# Nanobody substitutions at a basic and aromatic surface of a PadR-family protein

A surface that mixes lysine, arginine, glutamate and tyrosine poses a chemical problem: a binder must compensate the charges it removes from water while also fitting against broad aromatic rings. Here that surface spans helices, strands and loops of a PadR N-terminal domain-containing transcription regulator from the Terrabacteria group. The binder is a 121-residue nanobody (VHH).

Target sequence: MDTQRKKGLLDICVLSVLKQGPSYGYLINGEVSKCIEISESTLYPILKRLESTGSLTTYKQEYNGRTRKYYKITDTGIAKIQEFLNEWEEMKQIYTFIEKNSQEGSL

Starting nanobody: EVQLVESGGGLVQPGGSLRLSCAASGFTIEMEYMAWYRQAPGKGRELVAGIDGEGDTNYADSVKGRFTISRDNAKNTLYLQMNSLRPEDTAVYYCAAGPDEYDTHDGAQHWGQGTLVTVSS

Predicted structure:
Amino acid sequence: MDTQRKKGLLDICVLSVLKQGPSYGYLINGEVSKCIEISESTLYPILKRLESTGSLTTYKQEYNGRTRKYYKITDTGIAKIQEFLNEWEEMKQIYTFIEKNSQEGSL
Amino acid sequence: EVQLVESGGGLVQPGGSLRLSCAASGFTIEMEYMAWYRQAPGKGRELVAGIDGEGDTNYADSVKGRFTISRDNAKNTLYLQMNSLRPEDTAVYYCAAGPDEYDTHDGAQHWGQGTLVTVSS
């Protein structure tokens, strides 16, 4: 898979995890890794980019005397997920057409 | 490549001062949680001081009032000013980067190789 396409898919994976509620980096990494294995060194640039483009916001909360950074999806981020799902539905129809024709013509 | 390179360690007498530096490359420290940890011989690694992207700082109780963490975003460099040094401050000092105070404590994303500070008469 092309590196730029992979980055775009990872962005949506991260946003989809955050749609379930605000979360923090290690937990987000664990959830995204259920679909595609990533490292923290891959995840945190994604989170920073999504914040800078307005798809999520951050806040801090104290836990056991230490602060933890949380990420929360915005309406812009939710819209990006919906755009992906709409485009994906169209692509599934195209994929099915191509797959059927490749099976008939492959030999 | 991400690198953290500490410098400024050395031998100093009790009551003396040192300034540690940590030069970062391969990433920008401005938005990151940056911290100093230390490890004395035969002991575990402990937090000394941290600073986050908003400039909020935290210190171990044993160093409050004596040590000051700071950074220079233009030089991409983290500092630890250590004053009124005591023999129990003797340790290897490590620079670390991570997501926040809580999660860096158990698993910093990047570590330096360390600089030795010895406080002895």

All structures and outcomes are computed rather than measured, with each effect obtained by comparing predicted interfaces. Each variant is made from and ranked against the parent sequence, the best design up to that point. Numbering is sequential along each chain and follows no antibody scheme. Target residues are identified as such, and all others belong to the binder.

## The CDR3 and CDR2 loops

Once Gln109Trp is made, the predicted interaction with the target is undermined. Gln109, in CDR3, rests against target Tyr44, whereas the tryptophan variant cannot be placed reliably. The indole may be too bulky, but no dependable contacts are available to confirm this. The starting sequence remains the parent.

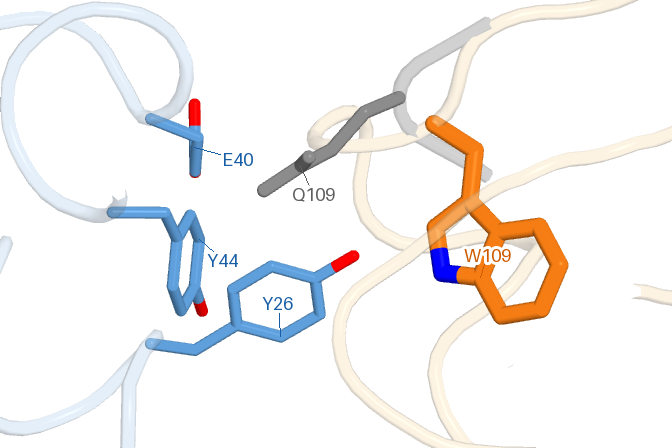
Gln109Trp is overlaid on the parent pose near target Tyr26, Glu40 and Tyr44, with the old side chain gray, the new one orange and target residues blue. The close-ups each come from a single predicted structure, whose polar contacts are dashed; a bond that most other predictions lack is treated as absent in the text.

The Gly53Asp variant is predicted to bind far more strongly than the parent sequence. Gly53, in CDR2, has no steady partner, while aspartate forms salt bridges with target Lys48 and Lys69. A carboxylate linking a helix lysine to a strand lysine plausibly anchors the loop. Elsewhere, Glu32, Pro99 and Asp103 gain packing against target Tyr44, Tyr26 and Tyr24, respectively, although Asp100 stops packing against target Lys69 and Gln109 leaves target Tyr44. Asp53 is carried forward.

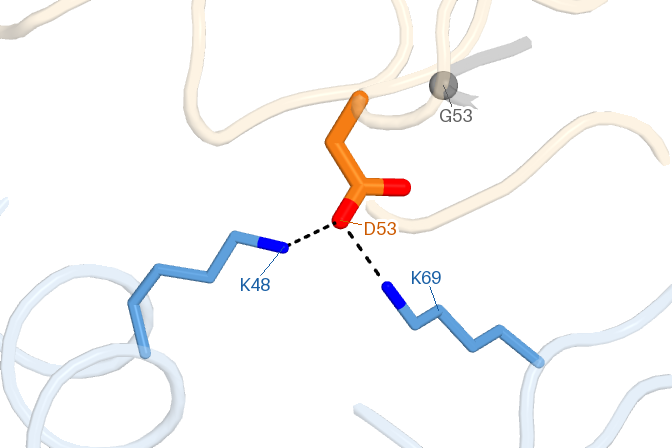
Gly53Asp is shown with target Lys48 and Lys69.

With Asp103Ser/Gln109Asp, binding is expected to decrease sharply. In the parent CDR3, Asp103 pairs with target Arg68 and lies against target Tyr24 and Tyr26, while Gln109 now hydrogen-bonds to target Tyr26 and touches target Glu40. The variant has no reliable pose. Serine cannot form the salt bridge, and Asp109 might repel the nearby glutamate, but the two effects cannot be separated.

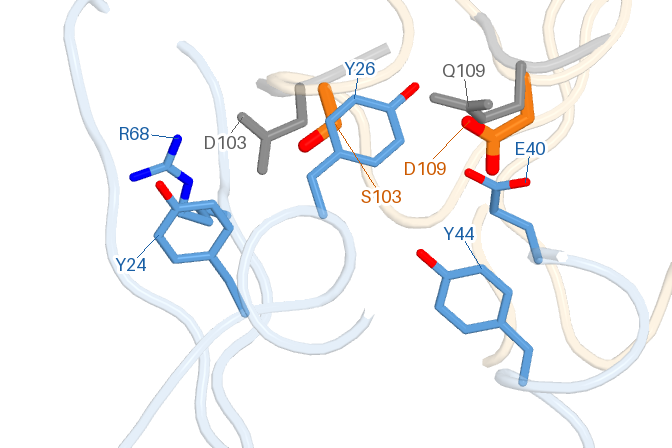
Asp103Ser/Gln109Asp is overlaid on the parent pose beside target Tyr24, Tyr26, Glu40, Tyr44 and Arg68.

Asp100Thr greatly weakens the modelled interaction. Asp100, in CDR3, lies against target Arg68 and hydrogen-bonds to the backbone of target Lys69. With threonine, the binder's placement becomes uncertain. A neutral, branched side chain is probably a poor replacement for a carboxylate beside this basic strand.

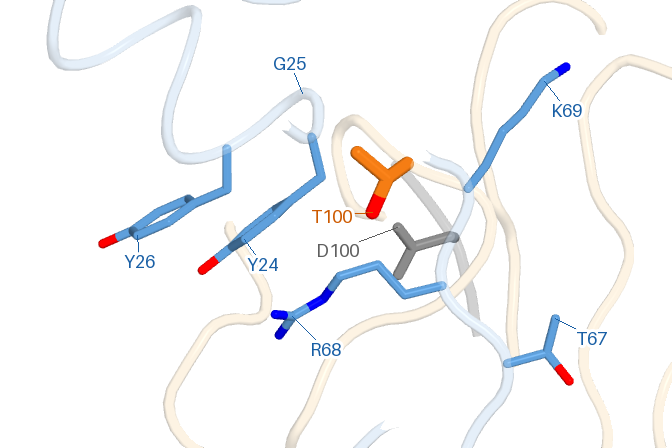
Asp100Thr is shown with target Tyr24 to Tyr26 and Thr67 to Lys69.

Glu54Asp, in CDR2, helps predicted binding. Glutamate forms a salt bridge only with target Lys60, whereas aspartate also pairs with target Lys48 and Lys69. The shorter side chain appears to position the same charge better among the lysines, enough to outweigh a close approach to the like charge of target Glu51. Asp54 joins the parent sequence.

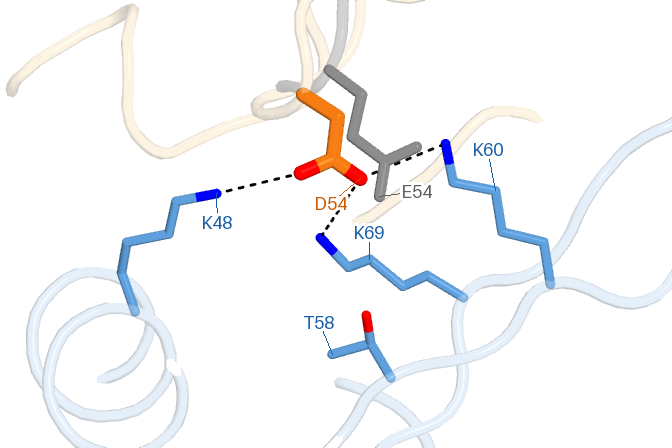
Glu54Asp is shown with target Lys48, Thr58, Lys60 and Lys69.

For Tyr102Asn, predicted binding deteriorates relative to the parent sequence. Either residue at this CDR3 position makes a main-chain hydrogen bond with the backbone of target Thr67 and lies against target Arg66 and Arg68, but only tyrosine reaches target Tyr63. The lost aromatic contact seems to matter more than a new salt bridge between Asp106 and target Arg66.

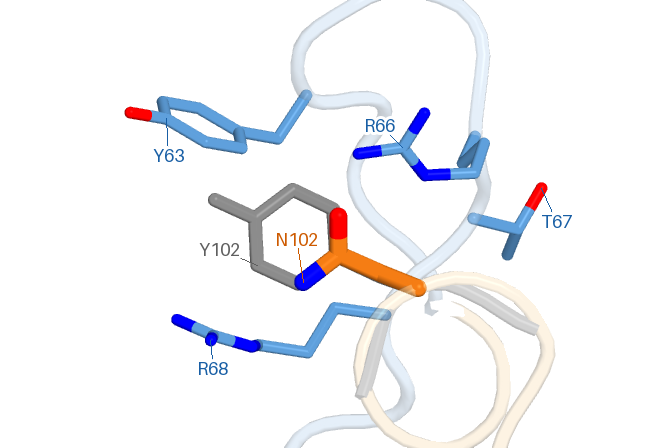
Tyr102Asn is shown with target Tyr63, Arg66, Thr67 and Arg68.

## CDR1 and the helical face

Once Met31Gln is made, the modelled interaction is severely undermined. Methionine covers target Tyr44, Pro45 and Lys48. Glutamine retains only the lysine, to which its backbone also hydrogen-bonds, and Asp54 loses its salt bridges to target Lys48 and Lys69. A polar amide probably suits the tyrosine and proline rings less well than a nonpolar thioether does.

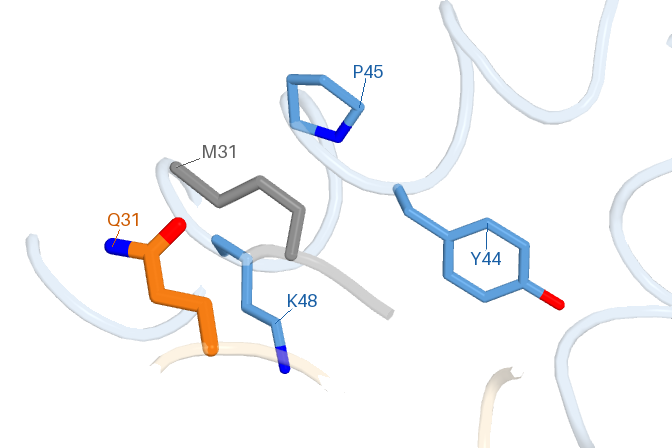
Met31Gln is shown with target Tyr44, Pro45 and Lys48.

The Glu32Phe variant is predicted to bind about as strongly as the parent sequence. Phenylalanine keeps the contact with target Tyr44 and adds target Glu40, but Gln109 no longer packs against target Tyr26 and Glu40. The gain and loss may cancel, and the parent keeps Glu32.

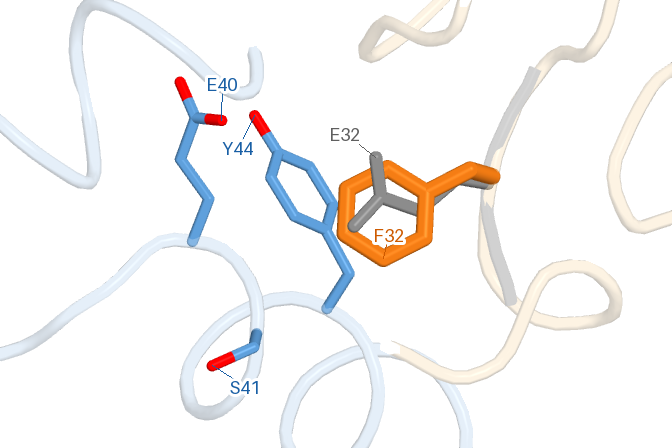
Glu32Phe is shown with target Glu40, Ser41 and Tyr44.

With Phe27Asp/Glu32Leu, binding is expected to decrease. Position 27 only grazes target Ser41 with either side chain, while Leu32 gives up the contact with target Tyr44 and finds no steady replacement. In CDR3, Asp103 leaves target Tyr24, and the hydrogen bond to target Tyr26 from the Gly107 backbone is replaced by one from Gln109. Reduced packing may explain the decline, but neither substitution is isolated.

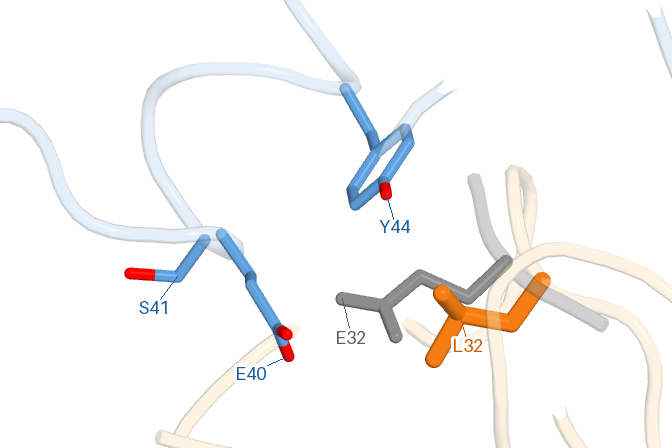
Glu32Leu is shown with target Glu40, Ser41 and Tyr44.

## Acidic positions facing the lysines and arginines

Gly98Ala/Asp103Ser greatly weakens the predicted interaction. Gly98, in CDR3, has no steady target contact in the parent, and the variant yields no trustworthy binding geometry. Both variants containing Ser103 fare similarly, which suggests a cost from losing the salt bridge to target Arg68, although alanine could also disturb the loop.

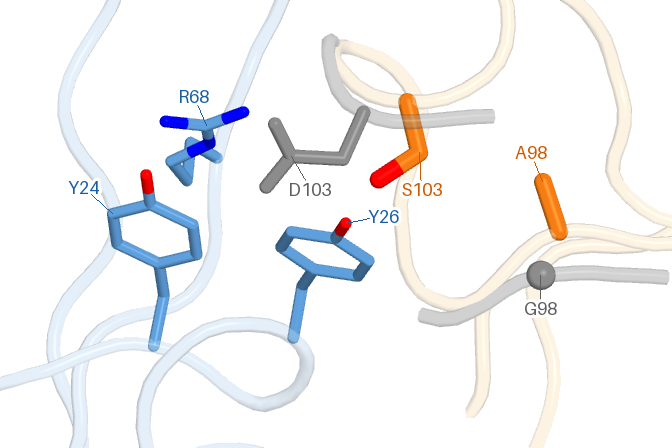
Gly98Ala/Asp103Ser is shown with target Tyr24, Tyr26 and Arg68.

The reversion Asp53Gly hurts predicted binding badly. Glycine cannot replace the salt bridges to target Lys48 and Lys69. Asp54 also loses target Lys48, Met31 loses target Pro45, and Glu32 loses target Tyr44. Asp53 thus appears to help seat both CDR2 and CDR1.

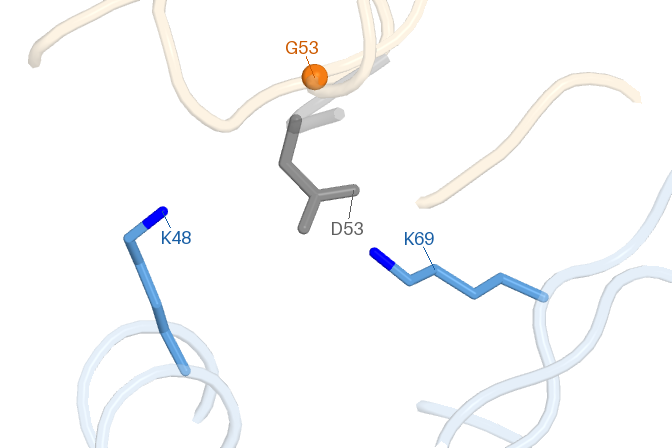
Asp53Gly is shown with target Lys48 and Lys69.

For Asp54Lys/Asp100Trp, computed binding deteriorates sharply, and the pose is unresolved. Lys54 puts a positive charge where aspartate paired with target Lys48, Lys60 and Lys69. Trp100 puts a large ring where aspartate bonded to the backbone of target Lys69. Repulsion, crowding or both could be responsible.

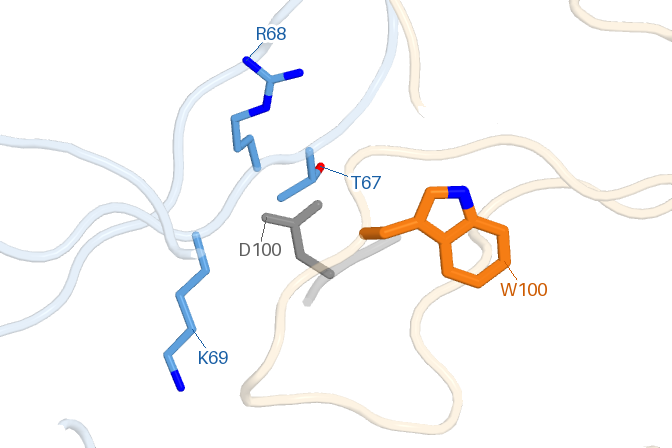
Asp100Trp is shown with target Thr67, Arg68 and Lys69.

The Asp53Gln variant is predicted to bind more weakly than the parent sequence. Glutamine merely brushes target Lys69 and Tyr71, and neither it nor Asp54 forms salt bridges with target Lys48 or Lys69. The penalty is smaller than with glycine, so a polar side chain may offer something here, but the negative charge seems necessary for the full benefit.

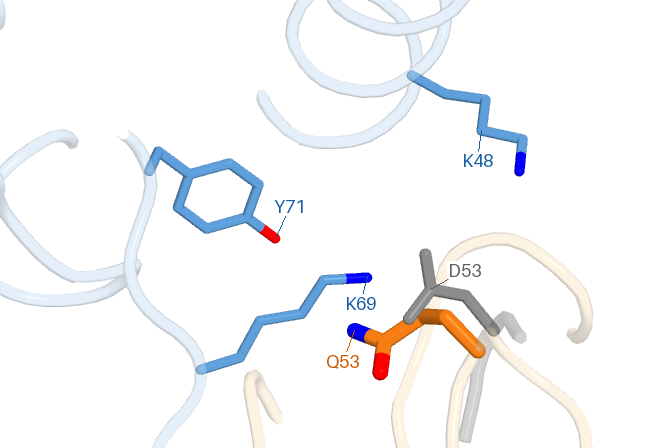
Asp53Gln is shown with target Lys48, Lys69 and Tyr71.

With Asp103Glu, binding is expected to fall far below that of the parent sequence. The salt bridge to target Arg68 survives, but packing against target Tyr24 and Tyr26 does not, and Asp53 and Asp54 both lose target Lys48. Since charge is conserved, the extra methylene probably spoils a close fit and shifts the binder.

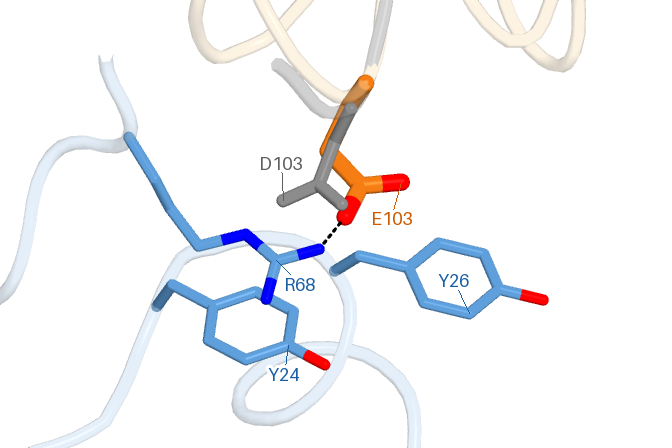
Asp103Glu is shown with target Tyr24, Tyr26 and Arg68.

## Around target Tyr44 and Lys60

Met31Tyr/Glu32Tyr strengthens the modelled interaction. Tyr31 covers target Tyr44, Pro45 and Lys48, as methionine does. Tyr32 keeps the contact with target Tyr44 and adds a hydrogen bond to the backbone of target Ser41, while Gln109 gains packing and a hydrogen bond with target Tyr44. Rings bearing hydroxyl groups plausibly suit this partly polar face, although the gain belongs to the pair. Both CDR1 substitutions are carried forward.

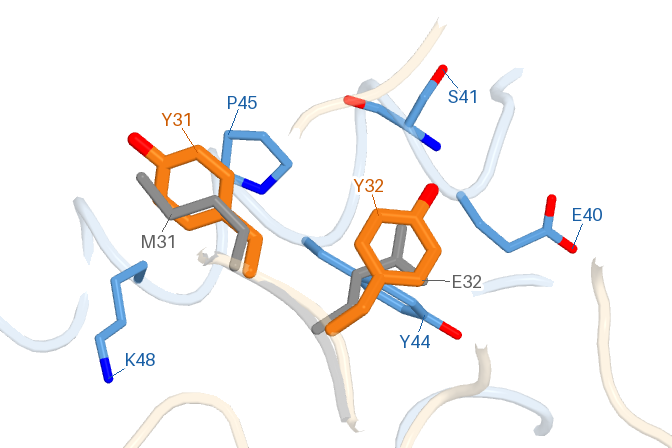
Met31Tyr/Glu32Tyr is shown with target Glu40, Ser41, Tyr44, Pro45 and Lys48.

The effect of Pro99Phe is a much weaker predicted interaction. Proline sits against target Tyr26 and Tyr44, and phenylalanine additionally reaches target Gly25, Asn29, Glu40 and Leu43. However, Glu101 and Tyr102 lose their main-chain hydrogen bonds with target Thr67, and Tyr32 loses its bond to target Ser41. The larger residue seems to gain local contact by pulling CDR3 out of alignment with the target strand.

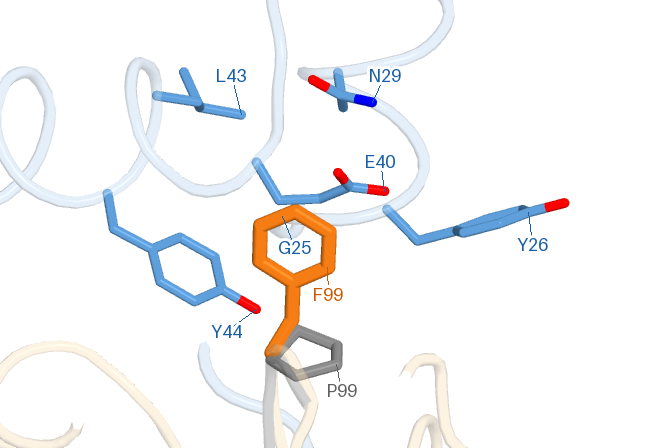
Pro99Phe is shown with target Gly25, Tyr26, Asn29, Glu40, Leu43 and Tyr44.

Phe27Asn/Tyr31Met, in CDR1, hurts predicted binding severely. Asn27 turns a glancing contact with target Ser41 into a hydrogen bond to its backbone, but Tyr32 loses its own bond there. Met31 touches target Tyr44 and Lys48 without reaching target Pro45, and Asp54 loses target Lys48. Methionine does reach that proline in earlier parents, so the decline cannot simply be assigned to position 31.

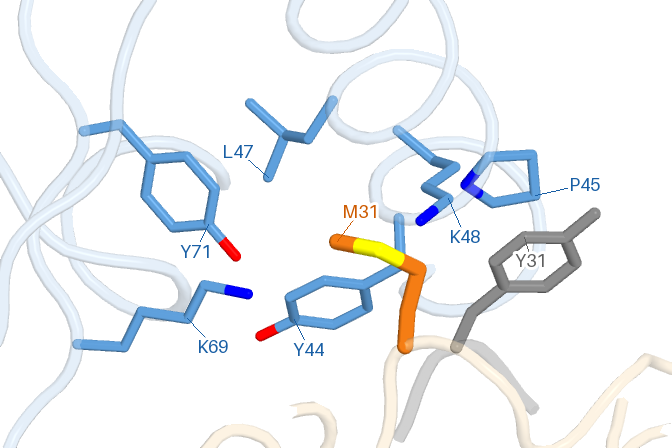
Tyr31Met is shown with target Tyr44, Pro45, Leu47, Lys48, Lys69 and Tyr71.

For Asp52His, in CDR2, computed binding deteriorates. The salt bridge to target Lys60 becomes a simple packing contact, and Asp54 no longer pairs with target Lys48 or Lys69. A largely neutral imidazole probably complements the lysine cluster less well than a carboxylate does.

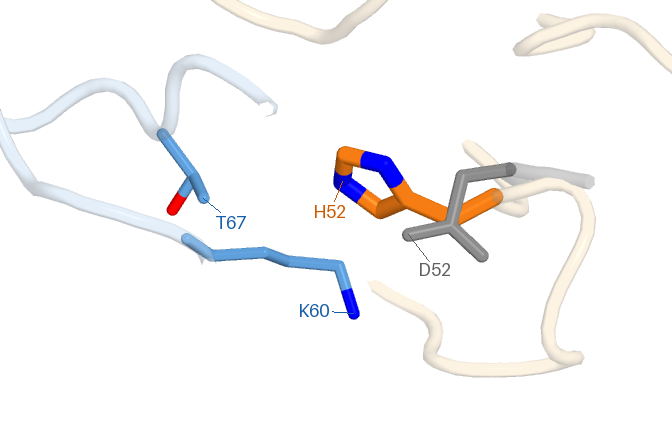
Asp52His is shown with target Lys60 and Thr67.

Once Tyr32Trp is made, the predicted interaction is weakened. Tryptophan lies against target Glu40, Ser41 and Tyr44 but lacks tyrosine's hydrogen bond to the serine backbone, and Gln109 loses its contacts with target Tyr44. As with phenylalanine at this position, added ring contact appears to come at the expense of Gln109.

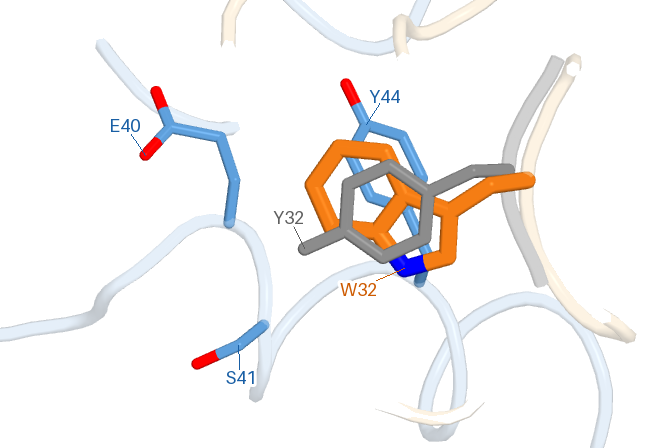
Tyr32Trp is shown with target Glu40, Ser41 and Tyr44.

## The whole interface

The highest-ranked design is Met31Tyr/Glu32Tyr/Gly53Asp/Glu54Asp. Its interface is modelled with confidence, and it is predicted to bind far more strongly than the starting nanobody.

Final sequence: EVQLVESGGGLVQPGGSLRLSCAASGFTIEYYYMAWYRQAPGKGRELVAGIDDDGDTNYADSVKGRFTISRDNAKNTLYLQMNSLRPEDTAVYYCAAGPDEYDTHDGAQHWGQGTLVTVSS

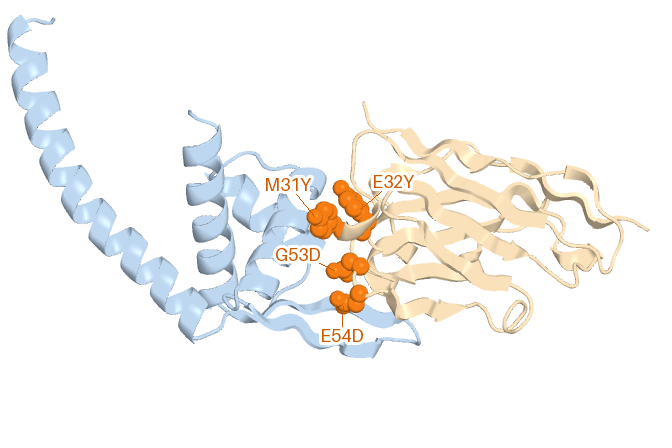
The final complex is shown with the target pale blue, the binder pale orange and the side chains that differ from the start as orange spheres.

The predictions favor an acidic CDR2 facing target Lys48, Lys60 and Lys69. Asp53 has the largest isolated effect in this loop, aspartate outranks glutamate at position 54, and Asp52 outranks histidine. Asp56 also pairs with target Lys60 but is not varied.

In CDR3, they favor keeping Pro99, Asp100, the ring of Tyr102 and the short carboxylate of Asp103, with the backbone of positions 101 and 102 paired to target Thr67. On the helical face, they favor tyrosines together at positions 31 and 32, the first covering target Tyr44 and Pro45 and the second bonding to the backbone of target Ser41, with Gln109 alongside.

The changes to avoid, on these predictions, are removing negative charge from CDR2, placing a polar amide at position 31, lengthening Asp103, and introducing phenylalanine at 99 or tryptophan at 32 or 109. Extra local contact brings no predicted gain in these variants when neighboring contacts are lost in exchange.